Side-chain swaps in a minibinder against a DUF2000 domain-containing protein

Target, DUF2000 domain-containing protein: MKRIAIILDKNLEIGAASNVAALLMGQASLKDPNLYSEVPVLDKNNVQHAGIKFSTVILKAGENQLLNLIKSISEDTPNLNSVVFSQTGQFLNNAFDEYSLEISSKETEETKIVGVIVWGEDELVRMATKKYSVLK

Starting binder, 75 residues: NKPPWLMSEAEQEAVRNEYKQEALESARRSLKRLIKKEGSPDAPEVQAFKAKLTSLAAAVGDPVLLARMKEVLSQ

Computed backbone of the complex, before any changes:
């Protein structure tokens, strides 16, 4: 059983937080397509609904907690998957090349992480994320 | 912080220039650390880093930035 947790900087306003969560989920689903059903979920009018297969929770944390989570995953739980998103990526139209250059030149600690998505085995995800509060 | 869809063209250009400056500064720091870690500027990992950043800087399409990046990476 898999679980998905999205942890967002507690100081983000709702629009920014929603945007970061959408971007993280999109990247995670490209990395692991099995998070969604291969078969489209269609209603009786053939309108497609999201085919998410696993529990997805939205949590909040401080900036230092986000960095510590990333370090913990890479050092202690390599079986968990993660993707991060920085404040740099929130602010530009038509600037992917500049964004890519900036991020590629930095250590993770030097980026201003505002969100992390973590997914994998349910118990491992729960343990890795149990200390964070639900985003309300 | 102003969301991107509310930024003027001038504001967007200012943010792009900020990203370019940050990239130059962080490339200098990261290159220095990587050379120290690998023990030689000729190490494969150092050369790969230089090639990657040169390619990404070229993709930006700003010749001044590319020239500055090449200068930073030659150190």
């Amino acid at each position: 059983m898999k679980r998905i947790a999205i942890i967002l900087d507690k100081n983000l306003e709702i629009g920014a937080a929603s945007n970061v969560a959408a971007l993280l989920m999109g990247q995670a689903s490209l990395k692991d397509p099995n998070l969604y059903s291969e078969v489209p979920v269609l209603d009786k009018n053939n309108v497609q609904h999201a085919g998410i297969k696993f529990s997805t929770v939205i949590l909040k944390a401080g900036e230092n907690q986000l960095l510590n989570l990333i370090k913990s995953i890479s050092e202690d739980t390599p079986n968990l998957n993660s993707v991060v998103f920085s404040q740099t990526g929130q602010f530009l139209n038509n600037a992917f090349d500049e964004y890519s250059l900036e991020i590629s030149s930095k250590e993770t600690e030097e980026t201003k992480i505002v969100g992390v998505i973590v997914w994998g085995e349910d118990e491992l995800v729960r343990m890795a994320t149990k200390k964070y509060s639900v985003l309300k | 912080n102003k969301p991107p869809w509310l930024m003027s063209e001038a504001e967007q250009e200012a943010v792009r220039n900020e990203y370019k400056q940050e990239a130059l500064e962080s490339a200098r720091r990261s290159l220095k650390r990587l050379i120290k870690k690998e023990g030689s500027p000729d190490a494969p990992e150092v050369q790969a880093f230089k090639a990657k950043l040169t390619s990404l800087a070229a993709a930006v399409g700003d010749p001044v930035l590319l020239a500055r990046m090449k200068e930073v990476l030659s150190q």

The site ran from target Thr88 to Glu110. A loop carrying Phe91, Leu92 and Asn93 led into a helix presenting Asp97, Glu98, Leu101, Glu102, Ser104 and Ser105, followed by the charged Lys106, Glu107 and Glu110. The binder's first helix lay along this stretch, while its second and third helices gathered around target Leu101. All structures and outcomes here were model predictions, untested by experiment.

Each variant was built on, and compared with, the best design so far, called the incumbent. Every swap was in the binder.

1. The Glu22 to Ser variant, in helix 1, was predicted to bind the target about as well as the starting design. Glu22 had formed a salt bridge with target Lys106 but sat close to the like-charged Glu102. Serine hydrogen-bonded to both, while binder Tyr19 and Lys20 lost contact with target Glu98. Relief from repulsion may have been offset by these losses and that of the salt bridge. The swap was not kept.

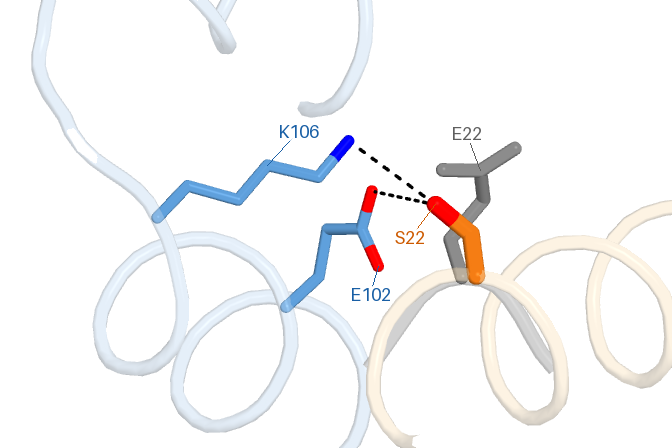
Glu22 to Ser beside target Glu102 and Lys106, with the old side chain in gray, the new one in orange and target residues in blue. In every panel, a dashed line is a polar contact in that particular model; the text goes by what most predictions agree on, which may be fewer bonds.

2. With Lys20 swapped to Phe in helix 1, predicted binding went down. Lysine had rested against target Glu98, and the variant could not be placed on the target with confidence. An aromatic ring was probably a poor substitute for a flexible, positive side chain beside a carboxylate.

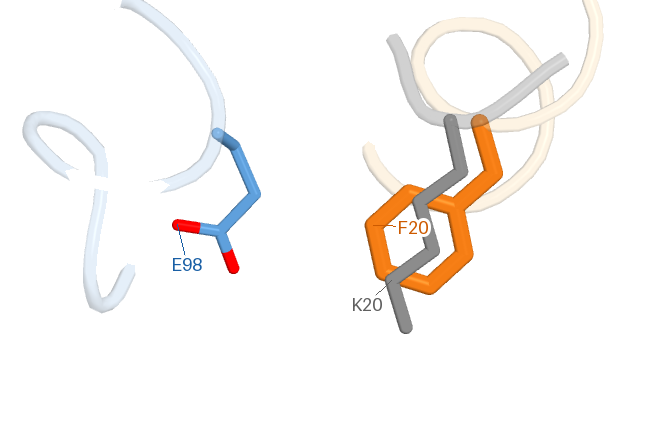
Lys20 to Phe, with target Glu98.

3. Versus the incumbent, the variant combining Lys20 to Asn and Leu56 to Thr was probably the weaker binder. Lys20 had met target Glu98, and Leu56, in helix 2, had packed against target Leu101. No reliable complex emerged. Asparagine gave up charge and reach, and threonine gave up nonpolar surface, so either could have been responsible.

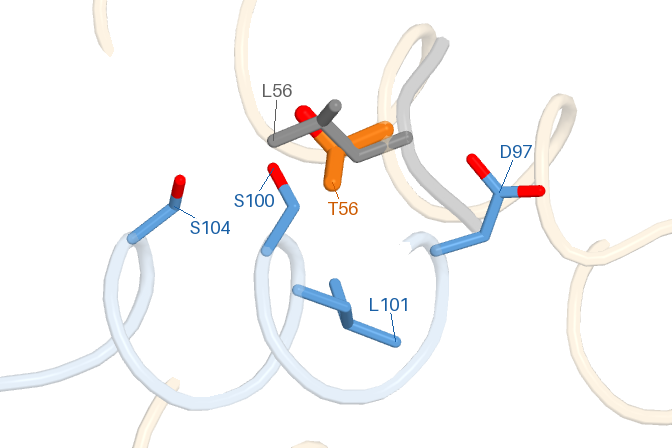
Leu56 to Thr, with target Asp97, Ser100, Leu101 and Ser104.

4. Modelling Leu56 to Tyr suggested poorer binding to the target. The leucine-to-leucine contact with target Leu101 gave way to an uncertain placement of the binder. Because this swap came alone, it showed that position 56 itself was sensitive, perhaps because a rigid, polar-tipped ring could not copy leucine's fit.

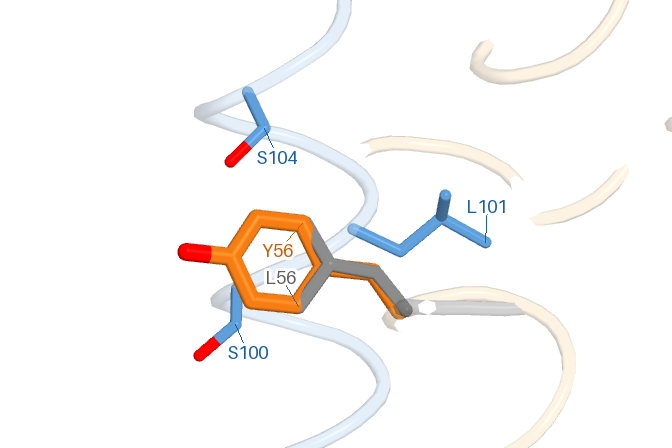
Leu56 to Tyr, with target Ser100, Leu101 and Ser104.

5. Relative to the incumbent, Ala59 to Gly together with Val60 to Ala made a far poorer predicted binder. In helix 2, Ala59 had only grazed target Asp97, while Val60 had packed against Asp97 and Glu98. The variant had no dependable binding geometry. Trimming valine could have removed packing and glycine could have loosened the helix, but the two effects were not separated.

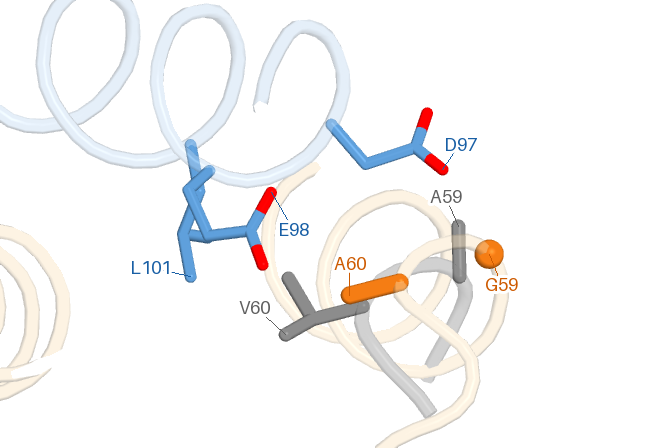
Val60 to Ala and Ala59 to Gly, with target Asp97, Glu98 and Leu101.

6. With Arg16 to Gln and Leu56 to Phe in place, predicted binding was far weaker than for the incumbent. Arg16, in helix 1, had lain against target Leu92 and Glu98 and hydrogen-bonded to the backbone of Asn93. How the variant would sit was unresolved. Shorter, neutral glutamine may have failed to span that distance, or phenylalanine may have fitted badly beside target Leu101, as suspected for tyrosine.

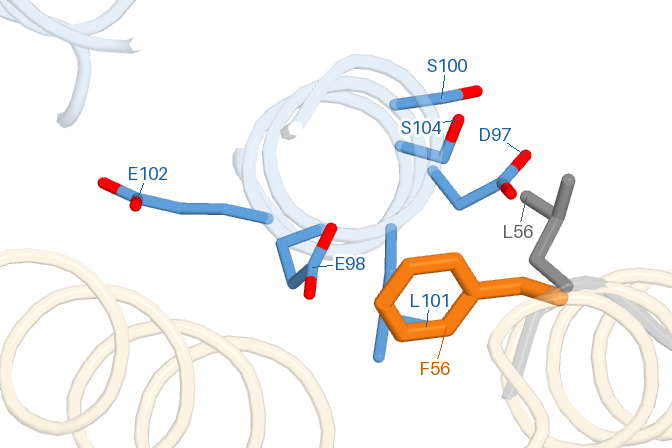
Leu56 to Phe, with the variant laid onto the earlier design's pose, near target Asp97, Glu98, Ser100, Leu101, Glu102 and Ser104.

7. The Met69 to Phe variant was predicted to bind the target worse. Methionine had reached from helix 3 to target Leu101, and with phenylalanine no convincing arrangement was found. Both residues are hydrophobic, so the difference plausibly lay in shape: a flexible chain can bend into a space that excludes a flat ring.

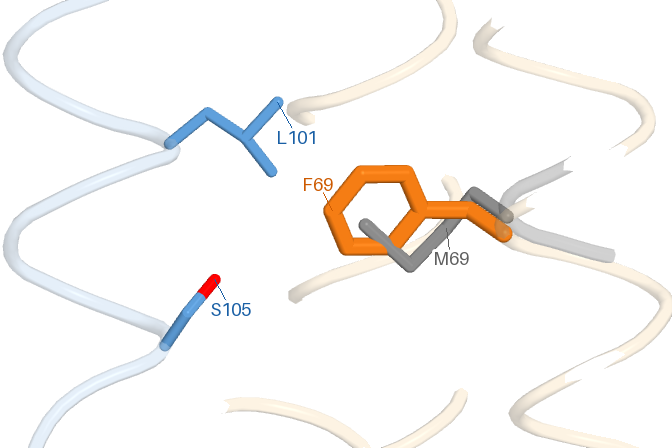
Met69 to Phe, with target Leu101 and Ser105.

8. When Phe49 in helix 2 became His, computed binding fell. Phenylalanine had made only marginal contact with target Ser104, yet the variant's position on the target became doubtful. That contact did not explain the result. The more polar ring may have disturbed the binder's own packing.

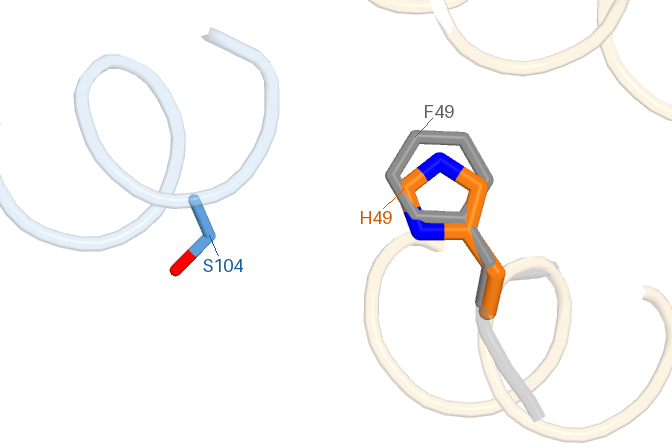
Phe49 to His, with target Ser104.

9. Against the incumbent, the Ser30 to Asn variant was probably the stronger binder. Serine, in helix 1, had hydrogen-bonded to the backbone of target Ser105. Asparagine preserved that bond and added one to target Glu110, while binder Arg16 gained packing against target Ala95. The longer, neutral amide seemed well suited to linking a backbone group with a nearby carboxylate. This variant became the incumbent.

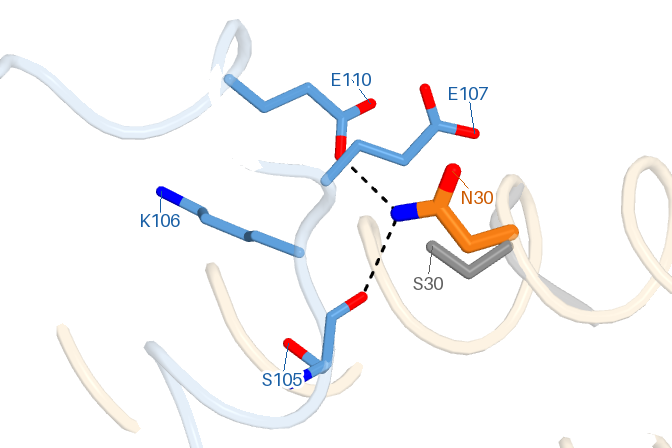
Ser30 to Asn, with target Ser105, Lys106, Glu107 and Glu110.

10. Modelling Asn30 to Glu pointed to much poorer binding. Asparagine had bonded to the target's Ser105 backbone and to Glu110, whereas the glutamate variant yielded no trustworthy complex. Unlike serine or asparagine, a charged glutamate side chain cannot donate a hydrogen bond, and it would probably be repelled by target Glu107 and Glu110. Asn30 stayed.

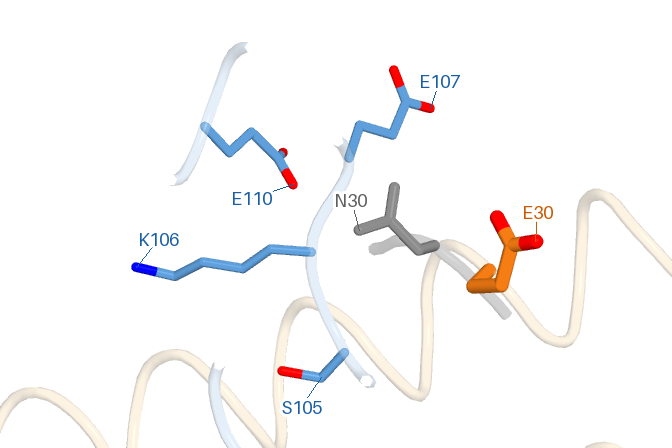
Asn30 to Glu, with target Ser105, Lys106, Glu107 and Glu110.

11. Tyr19 to Leu, in helix 1, made a better predicted binder than the incumbent. Tyrosine had hydrogen-bonded to the backbone of target Thr88 and Gln90 and packed against Thr88, Glu98 and Tyr99. Leucine instead lay against Glu98 and Glu102, presumably along their carbon chains. Binder Arg16 gained a bond to the target's Asn94 backbone, and binder Val15 left target Leu92. A compact nonpolar residue may have let the helix settle more comfortably, even at the price of tyrosine's hydrogen bonds. The swap was carried forward alongside Asn30.

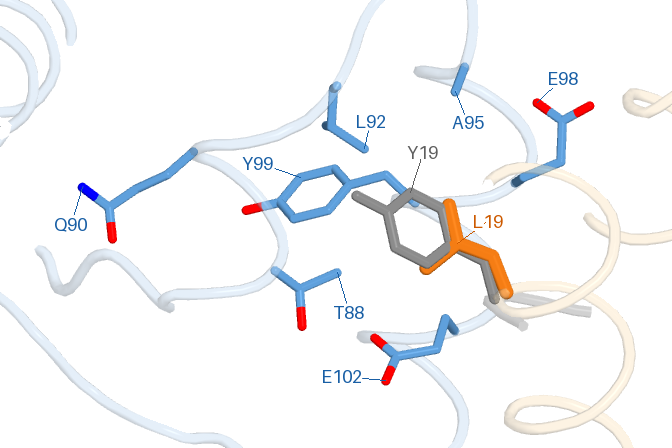
Tyr19 to Leu, with target Thr88, Gln90, Leu92, Ala95, Glu98, Tyr99 and Glu102.

12. With Ala23 to Ser in place in helix 1, predicted binding was about the same as for the incumbent. Alanine had packed against target Leu101 and Glu102. Serine still touched Leu101 and hydrogen-bonded to the Glu102 backbone. However, binder Leu19 and Glu22 no longer packed against Glu102, and Arg16 lost its bond to target Asn94. The gain and losses apparently balanced, and Ala23 was retained.

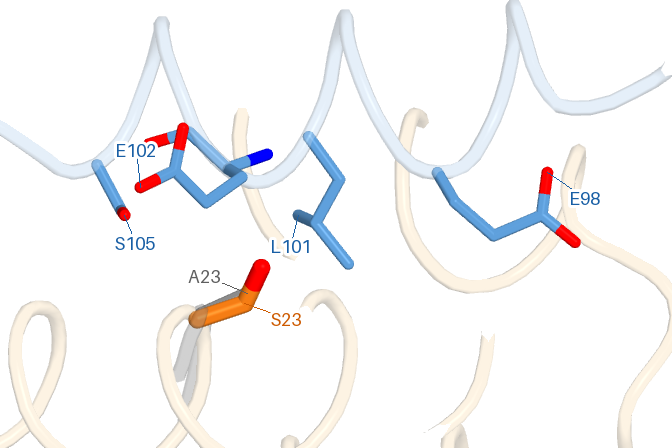
Ala23 to Ser, with target Glu98, Leu101, Glu102 and Ser105.

13. The variant pairing Asn30 to Phe with Leu56 to Val was predicted to bind far worse. It could not be docked with any certainty. Phenylalanine had no way to reproduce asparagine's hydrogen bonds to target Ser105 and Glu110, and the shorter valine may have fallen short of target Leu101. Neither swap was tried alone, so the blame could not be divided.

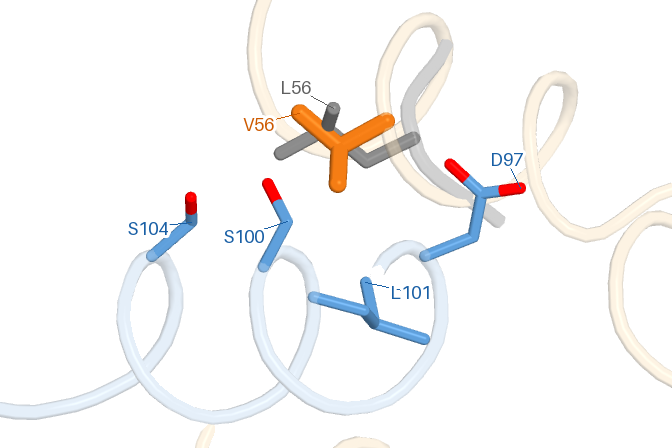
Leu56 to Val, with target Asp97, Ser100, Leu101 and Ser104.

14. On changing Leu65 to Phe in helix 3, predicted binding dropped. Leucine had just brushed target Leu101, and phenylalanine packed against it. Binder Met7 also gained contact with target Phe91, but binder Ala57 lost its contact with Leu101. The ring may have wedged helix 2 away, so that the added bulk disturbed an existing fit. Leu65 remained.

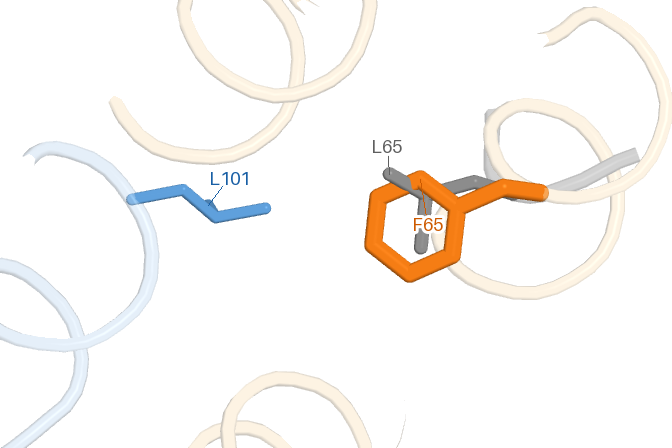
Leu65 to Phe, with target Leu101.

15. Compared with the incumbent, the variant carrying Lys2 to Ile and Leu19 to Gln was probably the weaker binder. Position 2, in the N-terminal loop, scarcely reached target Phe91 with either residue. Gln19 kept leucine's packing against target Glu98 but not against Glu102. Binder Gln12 gained a hydrogen bond to target Asn93, while Pro4 lost its packing against target Leu92 and Asn93, and Arg16 lost its bond to Asn94. A poorer fit for polar glutamine was a plausible cause, though an effect of Ile2 on the loop could not be excluded.

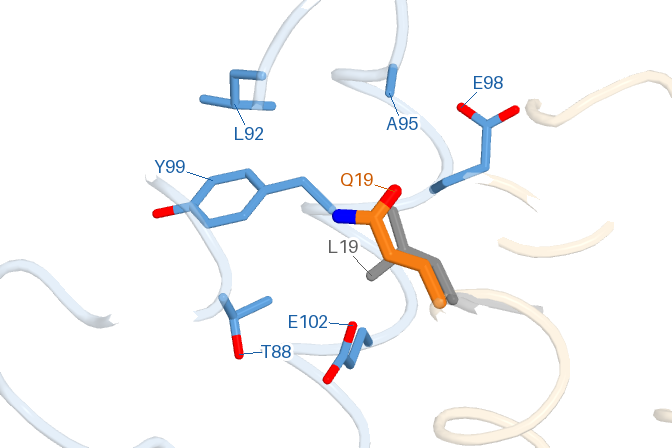
Leu19 to Gln, with target Thr88, Leu92, Ala95, Glu98, Tyr99 and Glu102.

16. Modelling Gln12 to Asp together with Glu22 to Ser suggested better binding. In helix 1, Gln12 had packed against target Asn93, and aspartate added a hydrogen bond to it. Ser22 again exchanged the salt bridge and like-charge contact for hydrogen bonds to target Lys106 and Glu102. Binder Arg16 bonded to the Asn93 backbone and Leu19 reached target Leu92, although Pro4 lost packing against that loop and Ser26 lost a bond to target Ser105. Ser22 alone had made little difference, which hinted at a role for Asp12, but that was in an earlier background and Asp12 was never isolated. Both swaps were kept.

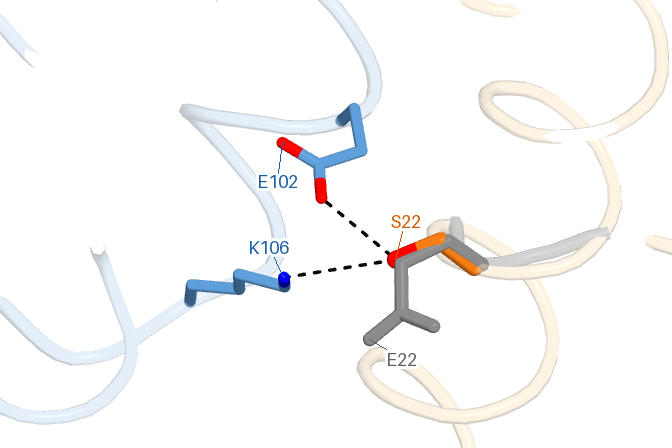
Glu22 to Ser, with target Glu102 and Lys106.

The best design overall carried Gln12 to Asp, Tyr19 to Leu, Glu22 to Ser and Ser30 to Asn. It was predicted to bind far better than the starting design, with a confidently modelled interface.

Final binder: NKPPWLMSEAEDEAVRNELKQSALESARRNLKRLIKKEGSPDAPEVQAFKAKLTSLAAAVGDPVLLARMKEVLSQ

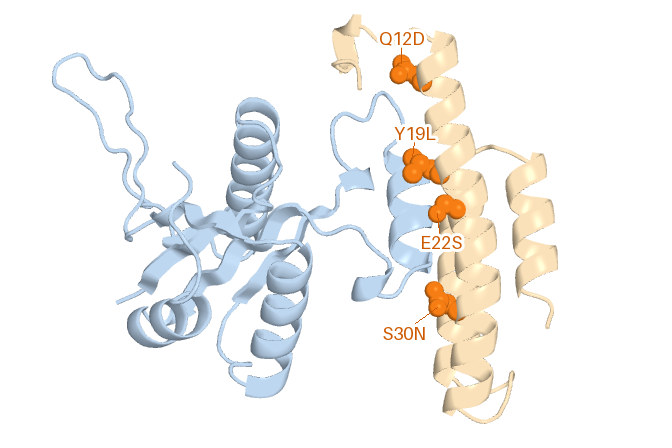
The whole final complex, with the target in pale blue, the binder in pale orange and the side chains that differ from the start as orange spheres.

The predictions favored an aliphatic surround for target Leu101, supplied by binder Ala23, Leu56, Ala57, Leu65 and Met69, with Phe49 and Leu53 beside target Ser105. Aromatic rings at 56, 65 or 69 were disfavored, as was histidine at 49. Variants that shrank positions 56 or 60 also fared worse, though always with another swap present.

Around target Glu98, the predictions favored keeping the long, positive Arg16 and Lys20, with leucine rather than tyrosine at 19. The best design met target Asn93 with Asp12, and Glu102 and Lys106 with Ser22, swaps that were favored as a pair. Near target Glu110, the preference was for a neutral hydrogen-bond donor, asparagine, at 30, beside the salt bridges of Arg29 and Arg33, which were never varied. Negative charge at position 30 was strongly disfavored.